The target is a DUF736 domain-containing protein.

Target sequence: MANQPIYKADIQIPADVFKEAKEAGPNDKGLYTITASFWNNDRRQNERQPNYTGQVQVKGKRDGAKGYCSMWDNSGGTPAAVGASSASSEVPF

Starting antibody Fv, numbered sequentially along each chain: VH: EVKLVESGGGLVKPGGSLKLSCTASGITISKYQMSWVRQIPEKRLEWVASIVPNDNEIYPDSVKGRFTISRDNVRNILYLQMSSLRSEDTALYYCARDEKLDYWGQGTLVTVSS VL: DIVMTQAAFSNPVTLGTSASISCRSTKSVDDPDDWNYLYWYLQKPGQSPQLLIYQITNRFSGVPDRFSSSGSGTDFTLRISRVEAEDVGVYYCAQELRMLYTFGGGTKLEIK

Structure prediction before any mutation:
Amino acid sequence: MANQPIYKADIQIPADVFKEAKEAGPNDKGLYTITASFWNNDRRQNERQPNYTGQVQVKGKRDGAKGYCSMWDNSGGTPAAVGASSASSEVPF
Amino acid sequence: EVKLVESGGGLVKPGGSLKLSCTASGITISKYQMSWVRQIPEKRLEWVASIVPNDNEIYPDSVKGRFTISRDNVRNILYLQMSSLRSEDTALYYCARDEKLDYWGQGTLVTVSS
Amino acid sequence: DIVMTQAAFSNPVTLGTSASISCRSTKSVDDPDDWNYLYWYLQKPGQSPQLLIYQITNRFSGVPDRFSSSGSGTDFTLRISRVEAEDVGVYYCAQELRMLYTFGGGTKLEIK
């Protein structure tokens, strides 16, 4: 009950990424794949900012539409401040 | 038509502060990565800040801790708050849209001089 | 840190002939798992930069097809066939790695 997630990620998926995923179609198991890639936020200035930032795309579409992602590492003690945005997404699939 | 207009440049002494504005029309800036890029006269372009739609802020080491990018999504205005200004920050400051930096304003001149 | 290197001046060209502008990076763009992109911009006299090429070879909307770009790894070339007077200006390459941009020093295109 008192355990918090040790990592928390917000993943912002634009409508164009959903459109591209739909156009690519599901895999042979009926699944759509969207990749979120995270890198260290080496230029972090305060605890409100995430530990990791990155981008979101349909798997394998390097030149496609982009979303954005953030992740906080809460494993080391006092939780970092959570970013103000929490992505509200509806998945049409 | 996309239009970006920078303002707020001027003369400031070293150690001072200045806030730049970029007023956008023809786009909703909250849907795009927005960036500040500066150009030192007769020298190269240098990227100095970006903000992305999820509000993540990205900076190079040269301005980290001194510059803050922000935006007012209601008024569609991008900002650059500059503090602890140095003579090396003297430049023409552009705002630009998207990851490709596909649209640029005309720039606003910041001069840091004693 | 990425360094983008360009010669400050192109070889002067005659109107209607081809010009080539080179760009070298200290970081290869060939790693498919890195979010690493190459761009070309033109700054005409008295104007703001304008995008010509993104993702190494893609012309931006409205850019004439006499502009082309090639390259891989660390070496990139912008080619302008049939150079026109309005092509005069400074050409910048830029590399974006994980949302961090580095610009080259610019190459001034000169007409004979």
């Amino acid at each position: 009950m008192a355990n918090q997630p040790i990592y928390k990620a917000d993943i912002q998926i634009p409508a164009d990424v959903f459109k591209e995923a739909k156009e690519a179609g599901p895999n042979d198991k009926g699944l759509y794949t969207i990749t979120a890639s995270f890198w260290n936020n080496d230029r972090r200035q305060n605890e409100r900012q995430p530990n990791y930032t990155g981008q979101v795309q349909v798997k394998g579409k390097r030149d496609g539409a982009k979303g954005y992602c953030s992740m906080w590492d809460n494993s080391g003690g006092t939780p970092a401040a959570v970013g103000a945005s929490s992505a509200s997404s509806e998945v049409p699939f | 038509e996309v239009k970006l207009v920078e303002s707020g440049g001027g003369l400031v002494k070293p150690g001072g502060s200045l806030k730049l504005s970029c007023t956008a029309s023809g786009i909703t800036i909250s849907k795009y990565q927005m960036s500040w890029v500066r150009q030192i006269p007769e020298k190269r372009l240098e990227w100095v800040a970006s903000i992305v739609p999820n509000d993540n802020e990205i900076y190079p080491d040269s301005v980290k801790g001194r510059f803050t990018i922000s935006r007012d999504n209601v008024r569609n205005i991008l900002y650059l708050q500059m503090s602890s200004l140095r003579s090396e920050d003297t430049a023409l400051y552009y705002c630009a849209r998207d990851e490709k930096l596909d649209y640029w304003g005309q720039g606003t001149l910041v001069t840091v001089s004693s | 840190d990425i360094v983008m290197t360009q010669a400050a001046f192109s070889n002067p060209v005659t109107l209607g002939t081809s010009a080539s502008i080179s760009c070298r990076s200290t970081k290869s763009v060939d790693d498919p798992d890195d979010w690493n992109y190459l761009y070309w911009y033109l700054q005409k006299p008295g104007q703001s930069p304008q995008l010509l090429i993104y993702q190494i070879t893609n012309r931006f909307s409205g850019v004439p097809d006499r502009f082309s770009s090639s390259g891989s790894g660390t070496d990139f070339t912008l080619r302008i066939s049939r150079v026109e007077a309005e092509d005069v200006g400074v050409y910048y390459c830029a590399q974006e790695l994980r949302m961090l941009y580095t610009f080259g020093g610019g190459t001034k295109l000169e007409i004979k």

All structures and binding outcomes here are computed predictions, not measurements.

## Design 1

Heavy Q33L changes a glutamine that grazes target Tyr68, and heavy N54Q lengthens an asparagine that touches Tyr68 and hydrogen-bonds to target Gln12 and Ser70. Computed binding goes down, so the starting design remains the current lead. No reliable pose emerges to show which change is responsible.

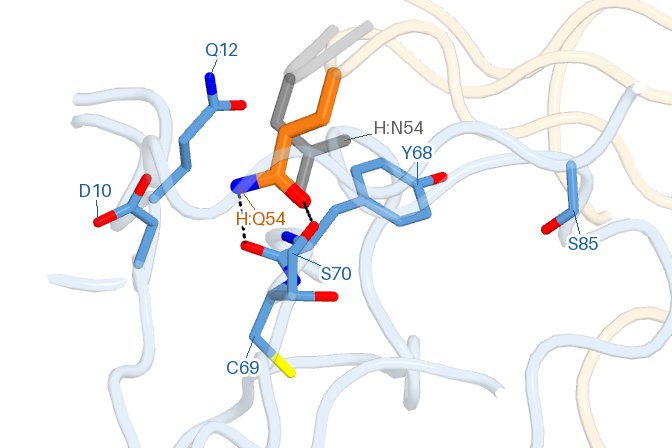
Heavy N54Q near target Gln12, Tyr68 and Ser70, with the old side chain gray, the new one orange and target residues blue. Dashes in these pictures mark polar contacts in a single prediction; the text goes by what most predictions agree on, which may be fewer bonds.

## Design 2

Light M99V replaces a CDR-L3 methionine resting against target Gly54 and Gln55. The change is predicted to destabilize the complex. The new contacts are uncertain, but a short, branched valine may lack methionine's reach.

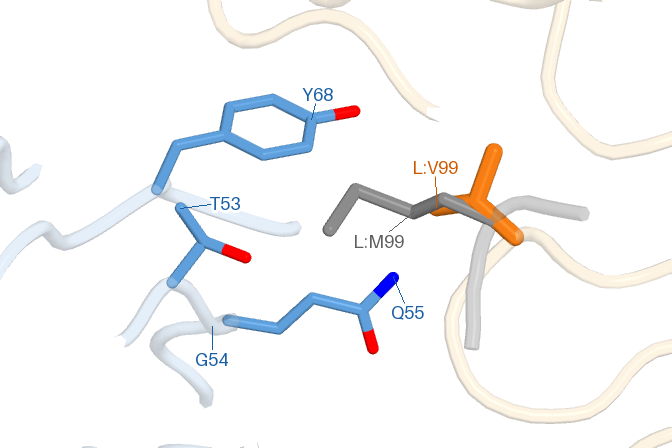
Light M99V beside target Gly54 and Gln55.

## Design 3

Heavy N56L removes an amide that touches target Thr53 and hydrogen-bonds to Ser70 and the Cys69 backbone. Light W35F shrinks a ring lying across target Ser37, Trp39, Gln55, Val56, Gln57 and Lys66. This is a poorer predicted binder, with no dependable pose. Phenylalanine may cover too little of that broad surface, though neither change is isolated.

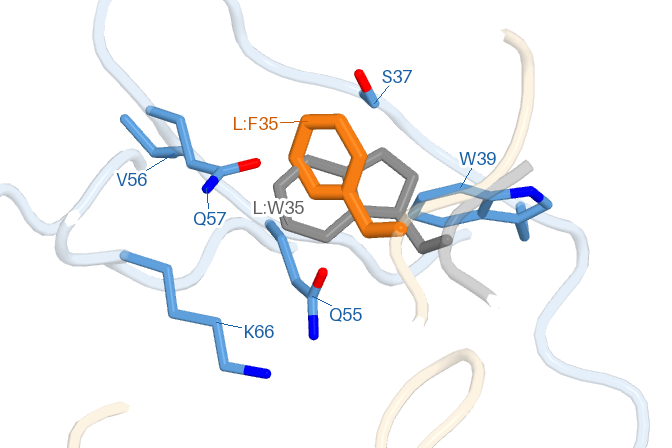
Light W35F among target Ser37, Trp39, Gln55 and Gln57.

## Design 4

Heavy N56E puts a charge on the position contacting target Thr53, Cys69 and Ser70, while light D31E extends an aspartate that only brushes target Arg62. The predicted effect is negative. The geometry is too uncertain to explain why.

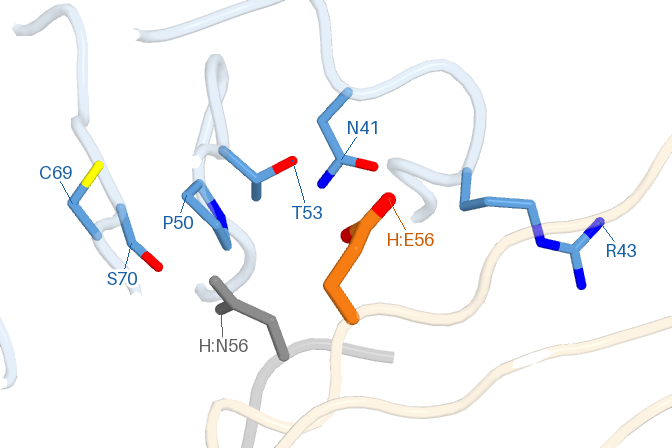
Heavy N56E near target Thr53, Cys69 and Ser70.

## Design 5

Heavy V52T, N54Q and E99D come together. All three old residues touch target Tyr68; heavy Asn54 also bonds to target Gln12 and Ser70, and heavy Glu99 lies against target Lys66. The modelled interface improves, making this the current lead.

Heavy Thr52 stays on target Tyr68, heavy Gln54 hydrogen-bonds to target Ser70 and the backbone of Asp10, Tyr68 and Cys69, and heavy Asp99 forms a salt bridge with target Lys66. Heavy Gln33 gains a hydrogen bond to target Tyr68, while light Tyr37 loses one to target Arg62. The backbone bonds and charge pairing plausibly help, but N54Q also appears in design 1, so its value may depend on its neighbours.

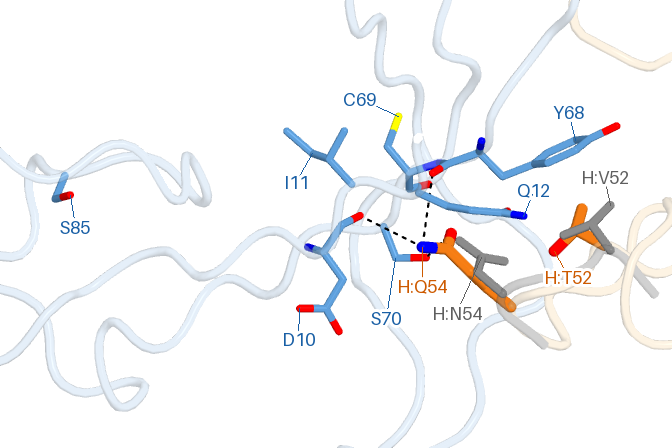
Heavy N54Q and V52T near target Asp10, Tyr68, Cys69 and Ser70.

## Design 6

Heavy P53L replaces a proline against target Tyr68, and light Q55N shortens a glutamine against target Asp63. Computed binding drops sharply, and no pose is trustworthy. Losing proline's rigid ring may loosen CDR-H2, or the shorter amide may fall short of its partner.

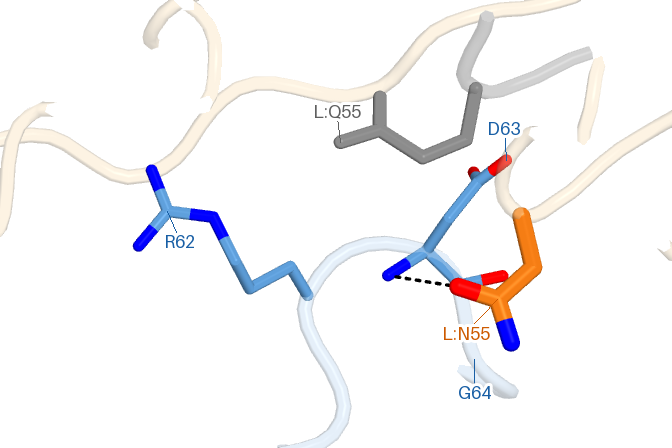
Light Q55N beside target Arg62 and Asp63.

## Design 7

Heavy Q54F removes the amide bonded to target Ser70 and the nearby backbone. The result is a much poorer predicted binder. Phenylalanine contacts target Asp10, Ile11, Gln12, Tyr68 and Cys69, but the hydrogen bonds are gone. This exposed backbone likely needs a polar partner more than a hydrophobic cover.

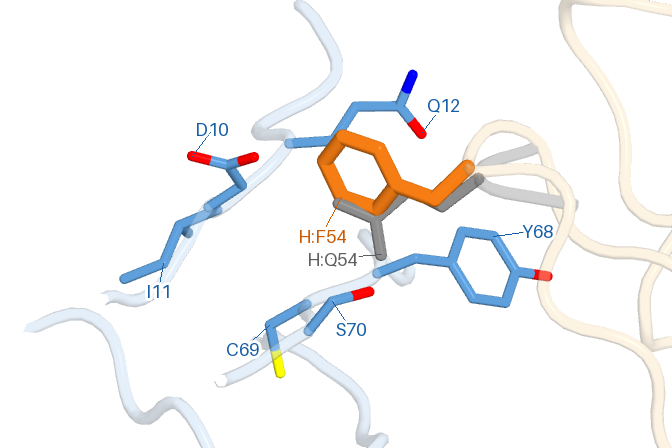
Heavy Q54F among target Asp10, Ile11, Gln12, Tyr68 and Cys69.

## Design 8

Heavy P53S changes the proline on target Tyr68, and light M99T changes the methionine now spanning target Trp39, Gly54, Gln55 and Tyr68. The modelled interface deteriorates severely. Without a reliable pose, one can only infer that the small polar replacements give up useful packing.

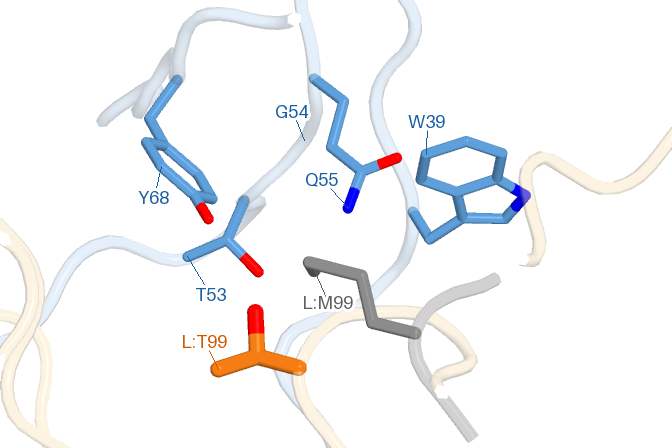
Light M99T near target Trp39, Gly54, Gln55 and Tyr68.

## Design 9

Heavy P53G, light N36M and light R98P alter, respectively, a contact with target Tyr68, a residue whose backbone bonds to target Arg62, and a contact with target Trp39. The predicted effect is strongly negative. The new contacts are unresolved, though removing one proline and adding another could reshape both loops.

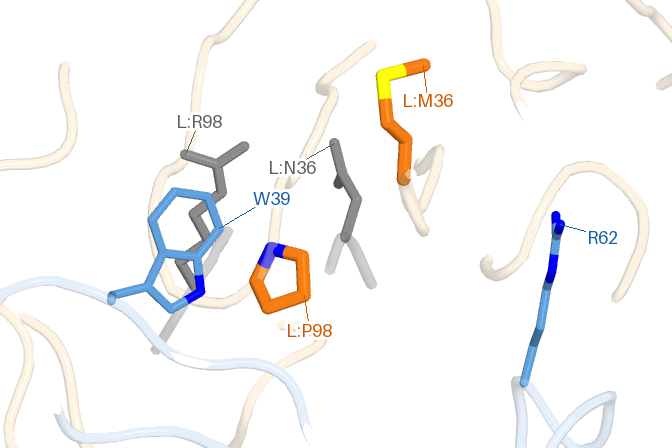
Light R98P and N36M with target Trp39 and Arg62.

## Design 10

Heavy Q54N shortens the amide that reaches the target backbone, and heavy N56L replaces the one at target Thr53 and Ser70. Together they are predicted to destabilize the complex greatly, leaving no clear pose. Lost reach or a poorly fitting leucine could be responsible.

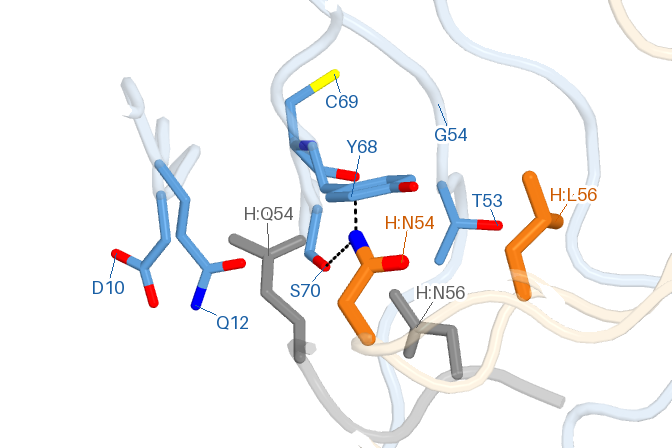
Heavy Q54N and N56L near target Asp10, Thr53, Cys69 and Ser70.

## Design 11

Heavy Q33L replaces the glutamine now hydrogen-bonded to target Tyr68, and light L97Y changes a leucine with no lasting target contact. Computed binding goes up, and both changes enter the current lead.

Heavy Leu33 rests on target Tyr68, light Tyr97 makes no steady contact, and the light Val29 backbone gains a bond to target Arg62. Leucine may suit the aromatic ring in these surroundings, unlike those of design 1, or the new tyrosine may help indirectly.

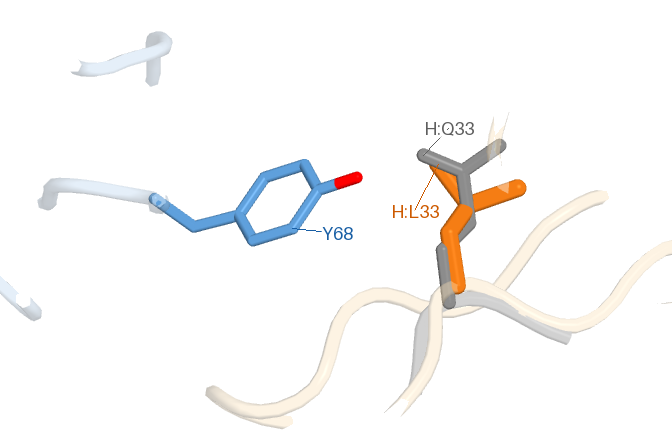
Heavy Q33L beside target Tyr68.

## Design 12

Heavy N56Y enlarges the residue at target Thr53 and Ser70, while light Y54A trims a framework tyrosine that skims target Asp63. This is a far poorer predicted binder. Heavy Tyr56 keeps the target Thr53 contact but bonds to Asn41 instead of Ser70, and light Ala54 has no stable contact. Added bulk or lost support for the light-chain loops could explain the decline.

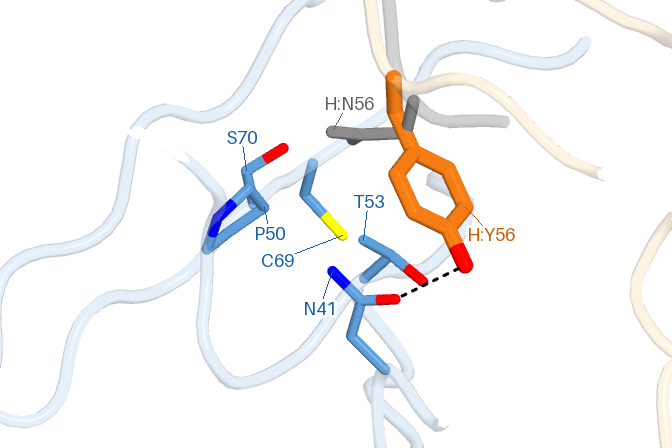
Heavy N56Y near target Asn41, Thr53 and Ser70.

## Design 13

Heavy Y59G removes a ring lying against target Arg43. The change is predicted to stabilize the complex and joins the current lead.

The heavy Gly59 backbone hydrogen-bonds to target Arg43, as tyrosine's did in the starting design, so a smaller, more flexible residue may let that bond return. The contacts explain the gain only partly: heavy Glu57 loses a salt bridge to that arginine, and heavy Asp61 and Lys64 approach like charges on target Asp42 and Arg43.

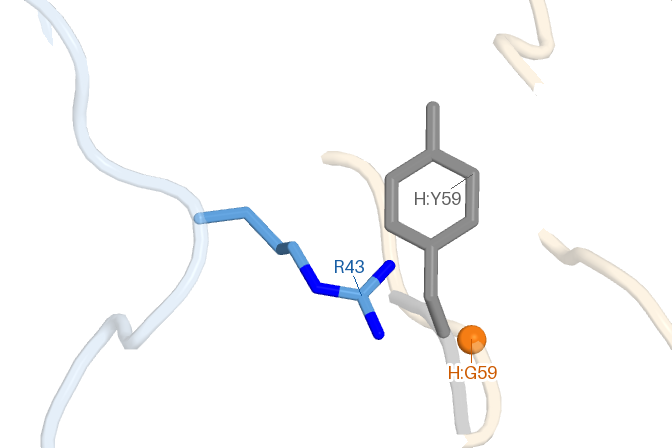
Heavy Y59G beside target Arg43.

## Design 14

Light F60Y adds a hydroxyl to a CDR-L2 residue with no persistent target contact. Computed binding is essentially unchanged, and the current lead stays. The tyrosine also sits off the interface, which probably explains the tolerance.

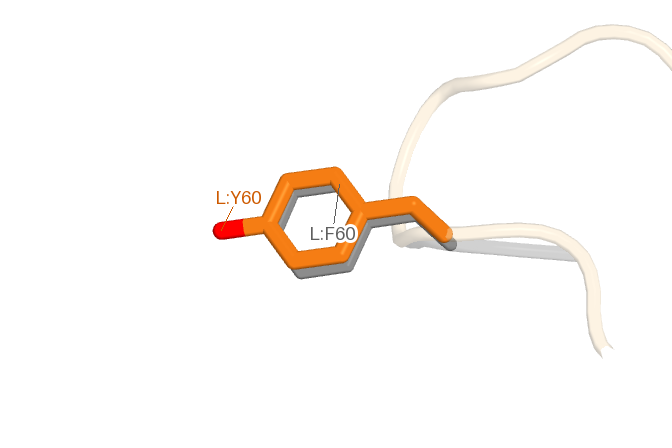
Light F60Y, with no target residue close enough to draw.

## Design 15

Heavy N56V replaces the asparagine touching target Pro50 and Thr53 and bonded to Ser70. The predicted effect is neutral, and the change is not kept. Valine retains the packing without the hydrogen bond, suggesting that bond is dispensable here.

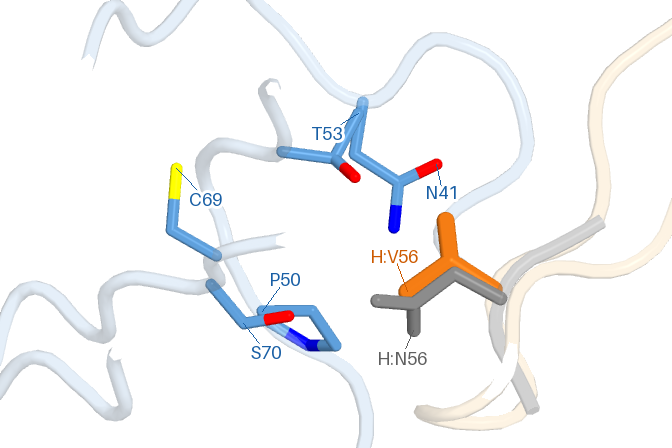
Heavy N56V near target Pro50, Thr53 and Ser70.

## Final design and target preferences

Design 13 is the best overall, carrying heavy Q33L, V52T, N54Q, Y59G and E99D with light L97Y. It is a far better predicted binder than the start, with moderate confidence in its modelled interface.

Final sequence: VH: EVKLVESGGGLVKPGGSLKLSCTASGITISKYLMSWVRQIPEKRLEWVASITPQDNEIGPDSVKGRFTISRDNVRNILYLQMSSLRSEDTALYYCARDDKLDYWGQGTLVTVSS VL: DIVMTQAAFSNPVTLGTSASISCRSTKSVDDPDDWNYLYWYLQKPGQSPQLLIYQITNRFSGVPDRFSSSGSGTDFTLRISRVEAEDVGVYYCAQEYRMLYTFGGGTKLEIK

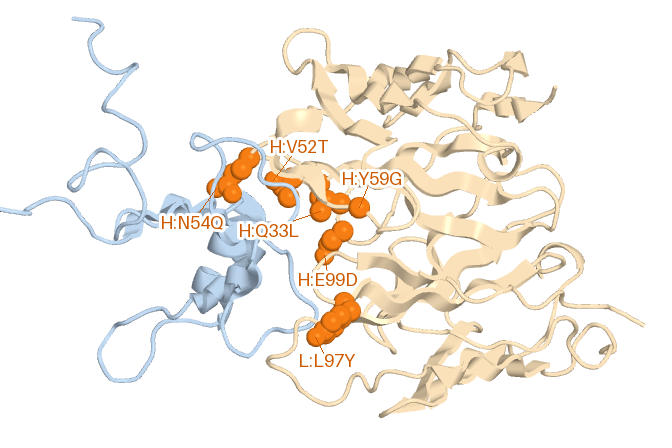
The final complex, with the target pale blue, the binder pale orange and side chains that differ from the start as orange spheres.

The predictions favor heavy Leu33, Thr52 and Pro53 clustered around target Tyr68, with heavy Gln54 offering a long amide to the neighbouring strand backbone. Acidic heavy Asp99 and light Glu96 pair with target Lys66. Light Trp35 and Met99 lay large, mostly nonpolar side chains over the strands around target Gln55. Target Arg43 and Arg62 are met by binder backbone, with glycine favored at heavy position 59.

The clearest changes to avoid are phenylalanine at heavy position 54 and valine at light position 99. Heavy position 56 accepts a compact asparagine or valine. Larger residues there, and replacements of heavy Pro53 or light Trp35, occur only in poorer predicted binders, though always alongside other changes.